The starting design is a nanobody modelled against a recombinase family protein from Bacillus.

Target sequence: MELKDKIKRVAIYLRKSRNNEGEETEETLAKHRKRLLDIAEKNNWESKLFQEVGSSMDENRPEYQKMIYEIKENLFDAVLSVNLARVTRDDAETPKFMSLLRQEDVLFITNSERIYDLEIQEDWQALKFTGFVK

Starting nanobody: EVQLVESGGGVVQPGRSLRLSCAASGFTFSKYAMHWVRQAPGKGLEWIGNINGRGITDYNPSLKSLVTISRDDSTNTLYLQMNSLRAEDTAIYYCARNLGFGNWNGDGYELSWGKGTLVTVSS

In silico complex, binder last:
Amino acid sequence: MELKDKIKRVAIYLRKSRNNEGEETEETLAKHRKRLLDIAEKNNWESKLFQEVGSSMDENRPEYQKMIYEIKENLFDAVLSVNLARVTRDDAETPKFMSLLRQEDVLFITNSERIYDLEIQEDWQALKFTGFVK
Amino acid sequence: EVQLVESGGGVVQPGRSLRLSCAASGFTFSKYAMHWVRQAPGKGLEWIGNINGRGITDYNPSLKSLVTISRDDSTNTLYLQMNSLRAEDTAIYYCARNLGFGNWNGDGYELSWGKGTLVTVSS
Repeated sequence: MELKDKIKRVAIYLRKSRNNEGEETEETLAKHRKRLLDIAEKNNWESKLFQEVGSSMDENRPEYQKMIYEIKENLFDAVLSVNLARVTRDDAETPKFMSLLRQEDVLFITNSERIYDLEIQEDWQALKFTGFVK
Repeated sequence: EVQLVESGGGVVQPGRSLRLSCAASGFTFSKYAMHWVRQAPGKGLEWIGNINGRGITDYNPSLKSLVTISRDDSTNTLYLQMNSLRAEDTAIYYCARNLGFGNWNGDGYELSWGKGTLVTVSS
């Protein structure tokens, strides 16, 4: 059985990114949202969207907190996002998030449709590296 | 000893395409995920993408439409194809091997990097 055949329910996490050039536009955010929803639809995954409202500088991140809670309640088989950098805010949060996903047997999927299984050392290290370099 | 040697850089005009190579030795190439990273003058490192041992790729979303990563396990060579190059793509391009040693829960982090190859996009 392939990994993607094990996935039935996905949590989609979406927020604006920050970079040296400034905050991502609403148009780009909508493009990312469409892409992620299309991936879930193409694969017949039930999805729940956790989209942050407002600036990427907002430290509250209520949708992230809701998603984390629901992951701990075993409601999802995978998290789907543009990349890891849009989910976790810094180097301290990243390993905690990745450890939670592994603990709860939850996969991480990017908008390239790459599936990371954090029980596999290669996947853990490859995903973490994407957060290190940015 | 792990060695990674990038090549294929140089001066290229905007709009052109370029393929970079990374020759790997000193390890079982087919068993490691590989990354491409770049650093523009005065900027931090930017992750371009990766490719695992089975050939499955992931990309920086801002670069996904412009680049393609591939590997040839028979020649131990990693490739980066870049299309429609722009002045902002001027950078030193590095390949990096994914680490598999130490604490795999992510506490230890060691990289094997090449020396890089310079790409200058200029008219």

None of these binders has been made or tested; every structure and binding effect is a prediction. Residues are numbered sequentially along each chain, not by an antibody scheme.

The nanobody's framework residues Val37, Trp47 and Trp113 gather around Phe129 on a target helix. In CDR2, Asn50 and Asp58 hydrogen-bond to a strand region that includes target Arg114 and Tyr116. CDR1 meets target Glu122, while CDR3 lies along the helical stretch from target Gln121 to Phe132. This design is the first lead.

## Variant 1

Problem: Evaluate glycine 100 to valine in CDR3: better binder, worse binder, or equivalent?

Solution: A far better binder, by prediction. The backbone of Gly100 hydrogen-bonds to target Gln125. Valine gives up that bond and only grazes target Gln121 and Glu122, while binder Pro61 loses contact with target Asn83. These contacts do not explain the gain, though valine may usefully restrict a flexible loop. This variant becomes the current lead.

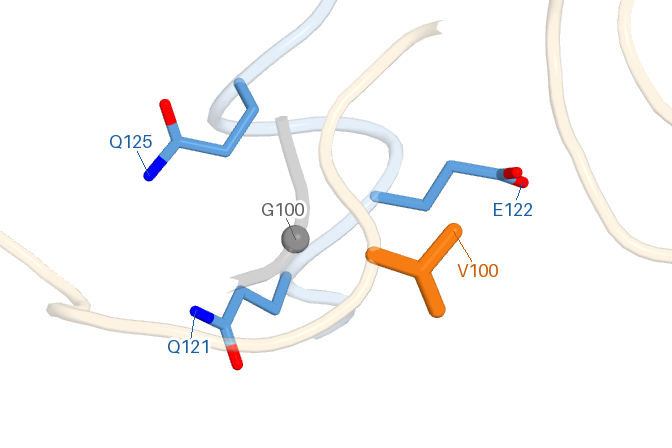
Glycine 100 to valine, with the old residue in gray, the new in orange, and target Gln121, Glu122 and Gln125 in blue. Here and below, any dashes link polar atoms that lie close in one sampled model; the description keeps to bonds found in a majority of the models.

## Variant 2

Problem: Would a variant with alanine 33 to isoleucine in CDR1 and tryptophan 104 to tyrosine in CDR3 bind more weakly than the current lead, or more strongly?

Solution: Much more strongly, the prediction says. Ile33 keeps alanine's backbone hydrogen bond and packing with target Glu122, and its larger hydrophobic side chain also reaches Ala126. Tyr104, like tryptophan, rests against target Arg102 and Gln121, but adds packing with Trp124 and trades packing against Glu119 for a hydrogen bond to its backbone. Either substitution could supply the gain, and both are carried forward.

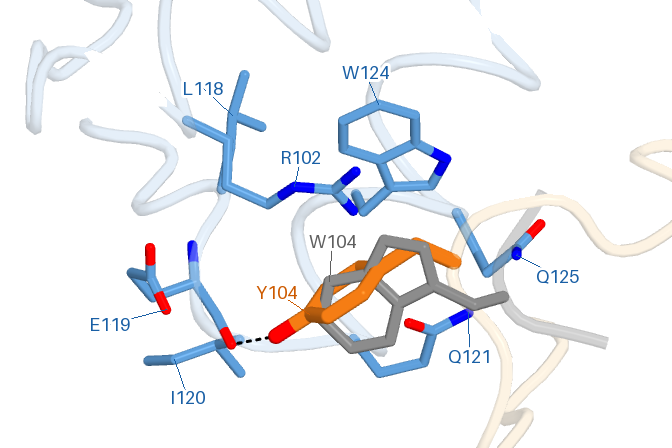
Tryptophan 104 to tyrosine, near target Arg102, Glu119, Gln121 and Trp124.

## Variant 3

Problem: Should we expect phenylalanine 101 to tyrosine in CDR3 to boost binding?

Solution: No, expect little change. Phe101 lies against target Gln121, whereas tyrosine only brushes it, and the added hydroxyl finds no hydrogen-bond partner on the target. That contact seems to matter little. The current lead keeps phenylalanine.

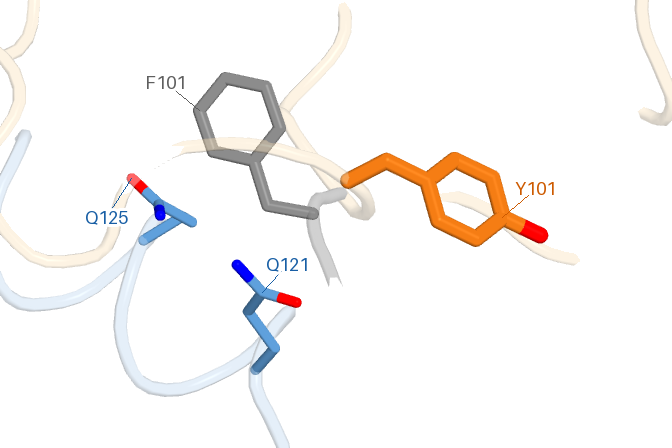
Phenylalanine 101 to tyrosine, beside target Gln121 and Gln125.

## Variant 4

Problem: What do threonine 57 to alanine in CDR2, with aspartate 107 to asparagine and tyrosine 109 to methionine in CDR3, do to binding?

Solution: They strengthen predicted binding. Binder position 57 skims target Ser112 and Arg114 both before and after. Asp107 has only a marginal contact with target Lys128, but neutral Asn107 settles against target Phe132. Tyr109 loses its own contact with that ring on becoming methionine, which finds no lasting partner. The backbone of binder Tyr104 also gains a hydrogen bond to target Lys128.

CDR3 may be seated better along the helix, although no single substitution can take the credit. All three enter the current lead.

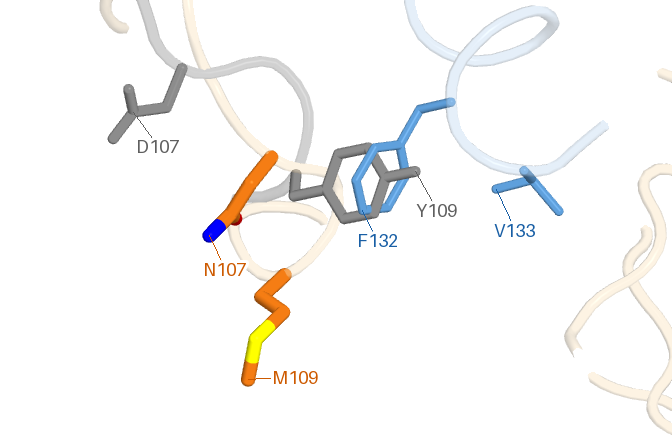
Tyrosine 109 to methionine and aspartate 107 to asparagine, with target Phe132 and Val133.

## Variant 5

Problem: What consequence do arginine 54 to tyrosine and aspartate 58 to asparagine in CDR2, plus tyrosine 104 to isoleucine in CDR3, have for binding?

Solution: Predicted binding becomes much weaker. The variant cannot be placed reliably on the target, so only the old contacts offer clues. Arg54 hardly meets target Glu2, but Asp58 hydrogen-bonds to target Thr110, Ser112 and Tyr116, and Tyr104 packs against target Gln121 and Trp124. Losing a carboxylate suited to those hydroxyls, or an aromatic ring suited to that surface, could be costly, though the effects cannot be separated. The current lead stands.

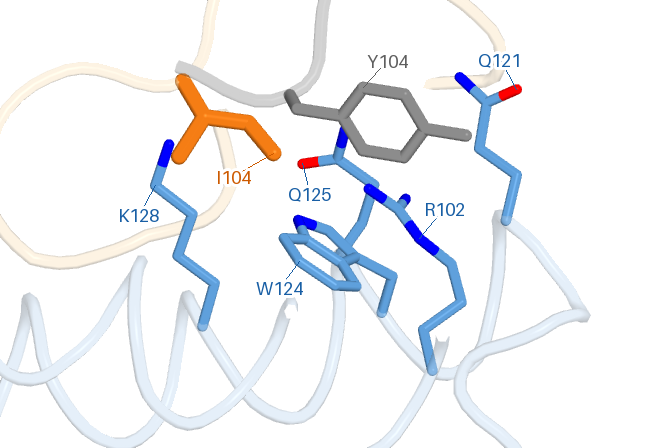
Tyrosine 104 to isoleucine, laid onto the current lead's pose near target Gln121, Trp124 and Lys128.

## Variant 6

Problem: Evaluate isoleucine 51 to tyrosine in CDR2: better binder, worse binder, or equivalent?

Solution: A far worse binder, as computed. Ile51 has a glancing contact with target Arg114, and tyrosine has no persistent one, while binder Leu45 gains packing with target Val133. Such small changes do not account for the drop. Perhaps the bulky ring disturbs the nanobody's own packing beneath CDR2. Isoleucine stays.

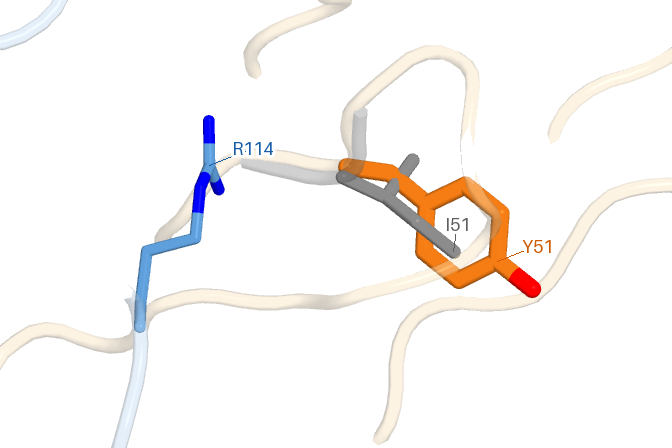
Isoleucine 51 to tyrosine, with target Arg114.

## Variant 7

Problem: Would asparagine 103 to serine in CDR3 make binding weaker than in the current lead, or stronger?

Solution: Probably neither; the two are predicted to be roughly equal. The backbone of Asn103 hydrogen-bonds to target Gln125, which the smaller serine only grazes. That bond appears dispensable, and the current lead is unchanged.

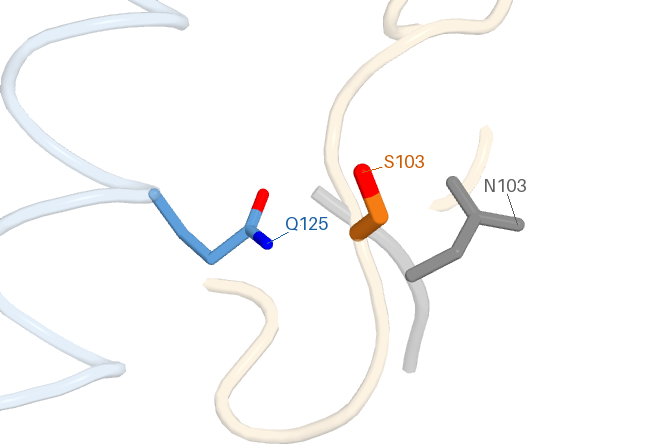
Asparagine 103 to serine, beside target Gln125.

## Variant 8

Problem: Should we expect arginine 54 to lysine in CDR2 to boost binding?

Solution: No, expect about the same binding. Arg54 sits at the fringe of the interface, just reaching target Glu2. Lysine keeps the positive charge but makes no stable contact, so there is apparently little to lose or gain. Arginine is retained.

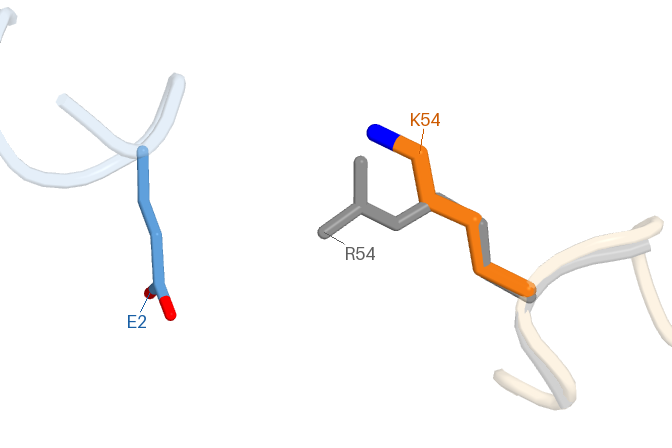
Arginine 54 to lysine, with target Glu2.

## Variant 9

Problem: What do isoleucine 33 to lysine and histidine 35 to tryptophan, both in CDR1, do to binding?

Solution: They greatly weaken predicted binding, and no trustworthy bound arrangement emerges. In the current lead, Ile33 fits against target Glu122 and Ala126, and His35 against target Ala126 and Phe129. Lysine might seem a good partner for the glutamate, but it also brings charge toward a nonpolar patch, while tryptophan may crowd the helix. Either or both could be responsible, and neither is kept.

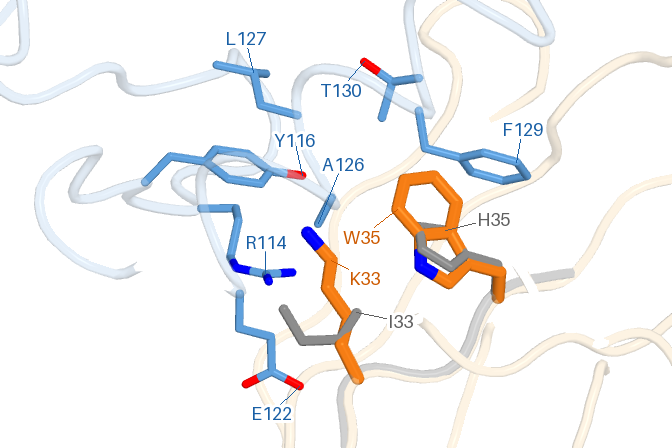
Isoleucine 33 to lysine and histidine 35 to tryptophan, laid onto the current lead's pose near target Glu122, Ala126 and Phe129.

## Variant 10

Problem: What consequence does isoleucine 33 to leucine in CDR1 have for binding?

Solution: Binding is predicted to become weaker. Leucine keeps the backbone hydrogen bond to target Glu122 and the packing with Glu122 and Ala126, so the contacts give no explanation. The side chains differ only in branching, which suggests that this site senses shape as well as hydrophobicity. Isoleucine remains.

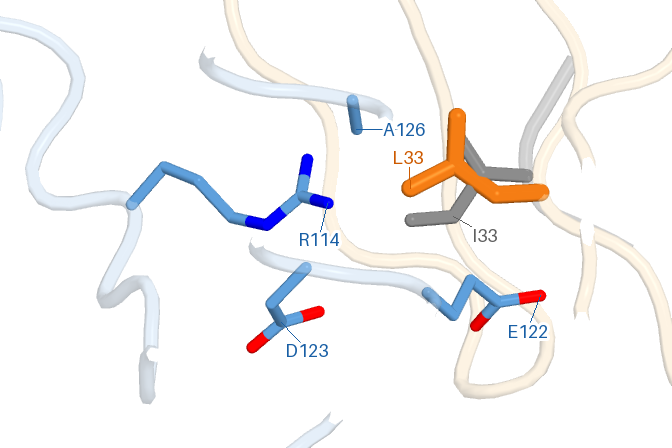
Isoleucine 33 to leucine, near target Glu122, Asp123 and Ala126.

## Variant 11

Problem: Evaluate asparagine 103 to aspartate in CDR3: better binder, worse binder, or equivalent?

Solution: About equivalent, by prediction. The backbone hydrogen bond to target Gln125 survives the added charge. Binder Tyr104 gains packing with target Arg102, and the backbone of binder Gly106 bonds to target Lys128, without a clear net benefit. As with serine, the side chain here seems to matter little. The current lead keeps asparagine.

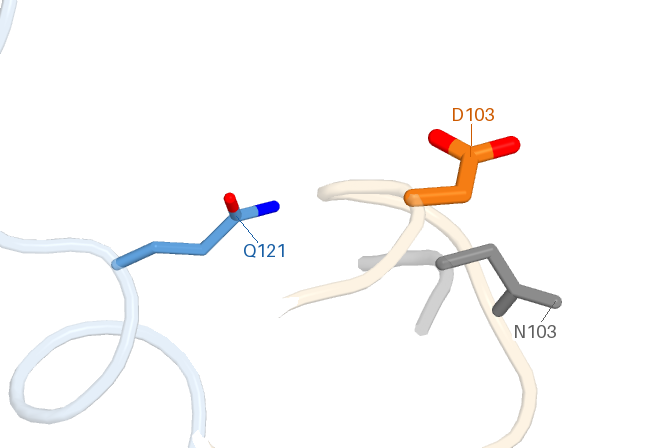
Asparagine 103 to aspartate, with target Gln121.

## Variant 12

Problem: Would a variant with lysine 31 to glycine in CDR1 and asparagine 107 to serine in CDR3 bind more weakly than the current lead, or more strongly?

Solution: Most likely neither; computed binding is similar. Binder position 31 just brushes target Glu122 in either form. Ser107 loses asparagine's packing against target Phe132, while binder Tyr104 gains a hydrogen bond to target Gln121. These changes may cancel, or each may be minor. Neither substitution is adopted.

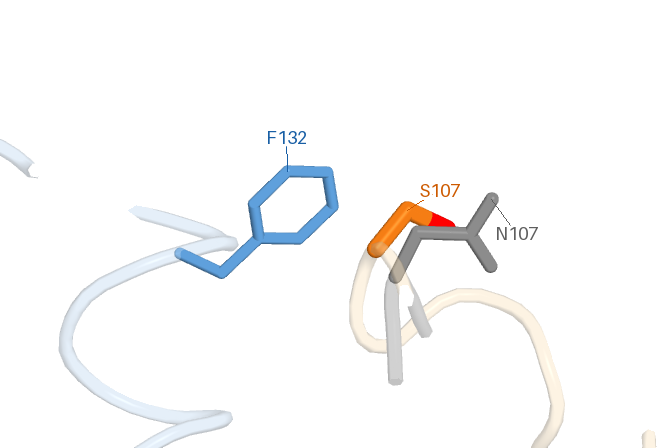
Asparagine 107 to serine, with target Phe132.

## Variant 13

Problem: Should we expect a boost from combining isoleucine 33 to leucine in CDR1, isoleucine 56 to valine in CDR2 and leucine 111 to phenylalanine in CDR3?

Solution: No, expect a steep decline in binding. The contacts do not show why, since each position keeps its partners: Leu33 with target Glu122 and Ala126, Val56 with target Arg114, and Phe111 with target Phe129. Leu33 alone is already unfavorable. The larger drop suggests an added cost from the smaller valine, the bulkier phenylalanine or both. None is carried forward.

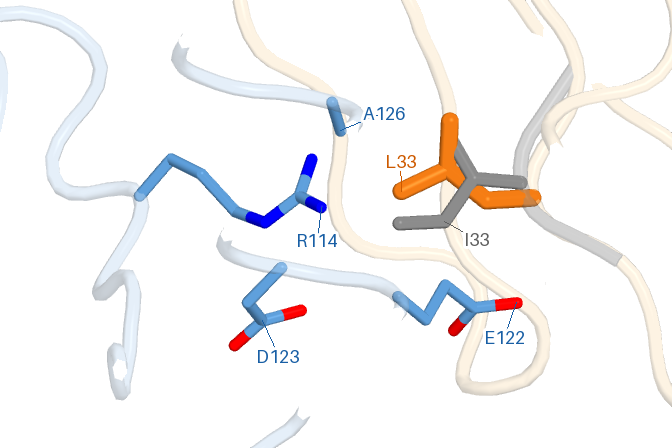
Isoleucine 33 to leucine, with target Arg114, Glu122, Asp123 and Ala126.

## Variant 14

Problem: What does isoleucine 33 to tyrosine in CDR1 do to binding?

Solution: Nothing notable; predicted binding holds steady. Tyrosine still touches target Glu122 but loses the backbone bond to it and the contact with Ala126. Instead it packs against target Asp123 and hydrogen-bonds to it.

Elsewhere, binder Val100 gains a backbone bond to target Gln121, binder Tyr104 swaps its bond to target Lys128 for one to the Gln125 backbone, and binder Lys64 trades a hydrogen bond for packing at target Asn111. The new contacts plausibly offset the loss of isoleucine's fit, a compensation that leucine lacks. The current lead stands.

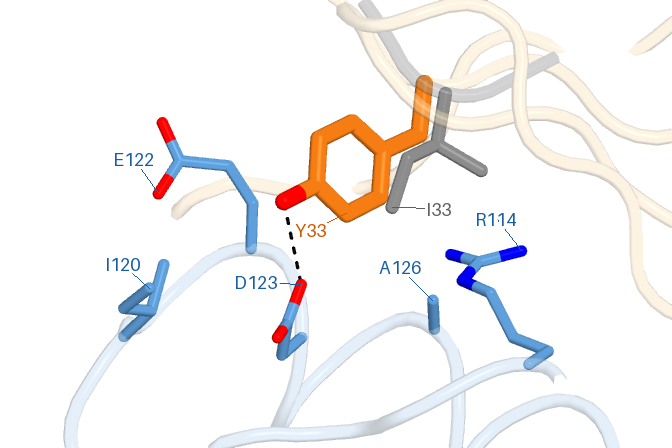
Isoleucine 33 to tyrosine, near target Glu122, Asp123 and Ala126.

## Variant 15

Problem: What consequence does leucine 99 to histidine in CDR3 have for binding?

Solution: Essentially none; modelled binding is about the same. Both side chains rest against target Gln125, which seems to accept an aliphatic neighbor or a polar ring. Leucine stays.

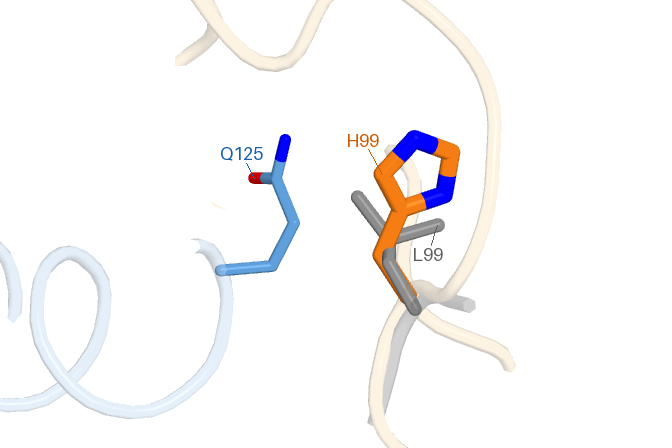
Leucine 99 to histidine, beside target Gln125.

## What the target favors

The best design overall is variant 4, predicted to bind far better than the start. It carries Ile33, Ala57, Val100, Tyr104, Asn107 and Met109.

Final nanobody: EVQLVESGGGVVQPGRSLRLSCAASGFTFSKYIMHWVRQAPGKGLEWIGNINGRGIADYNPSLKSLVTISRDDSTNTLYLQMNSLRAEDTAIYYCARNLVFGNYNGNGMELSWGKGTLVTVSS

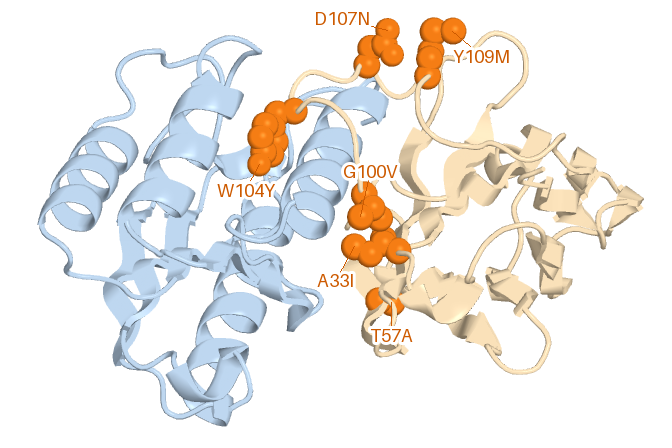
The final complex, with the target in pale blue, the binder in pale orange and the side chains that differ from the start as orange spheres.

The predictions favor a largely hydrophobic and aromatic cradle for target Phe129, formed by binder His35, Val37, Trp47, Leu111 and Trp113. The target's strand region takes polar partners, with binder Asn50 and Asp58 supplying hydrogen bonds, while binder Ile56 lies against target Arg114.

In CDR3, valine is strongly preferred to glycine at position 100. Tyr104, beside target Trp124, and Asn107, beside target Phe132, belong to favorable combinations, although their individual value is unresolved. Binder position 33 is suited by isoleucine against target Ala126, or about equally by tyrosine bonding to target Asp123. Binder positions 31, 54, 99, 101, 103 and 107 each tolerate some change.

The predictions argue against leucine at binder position 33 and tyrosine at 51. On the evidence of combined substitutions only, they also discourage pairing lysine at 33 with tryptophan at 35, replacing Asp58 and Tyr104 together, and resizing the side chains at 56 and 111.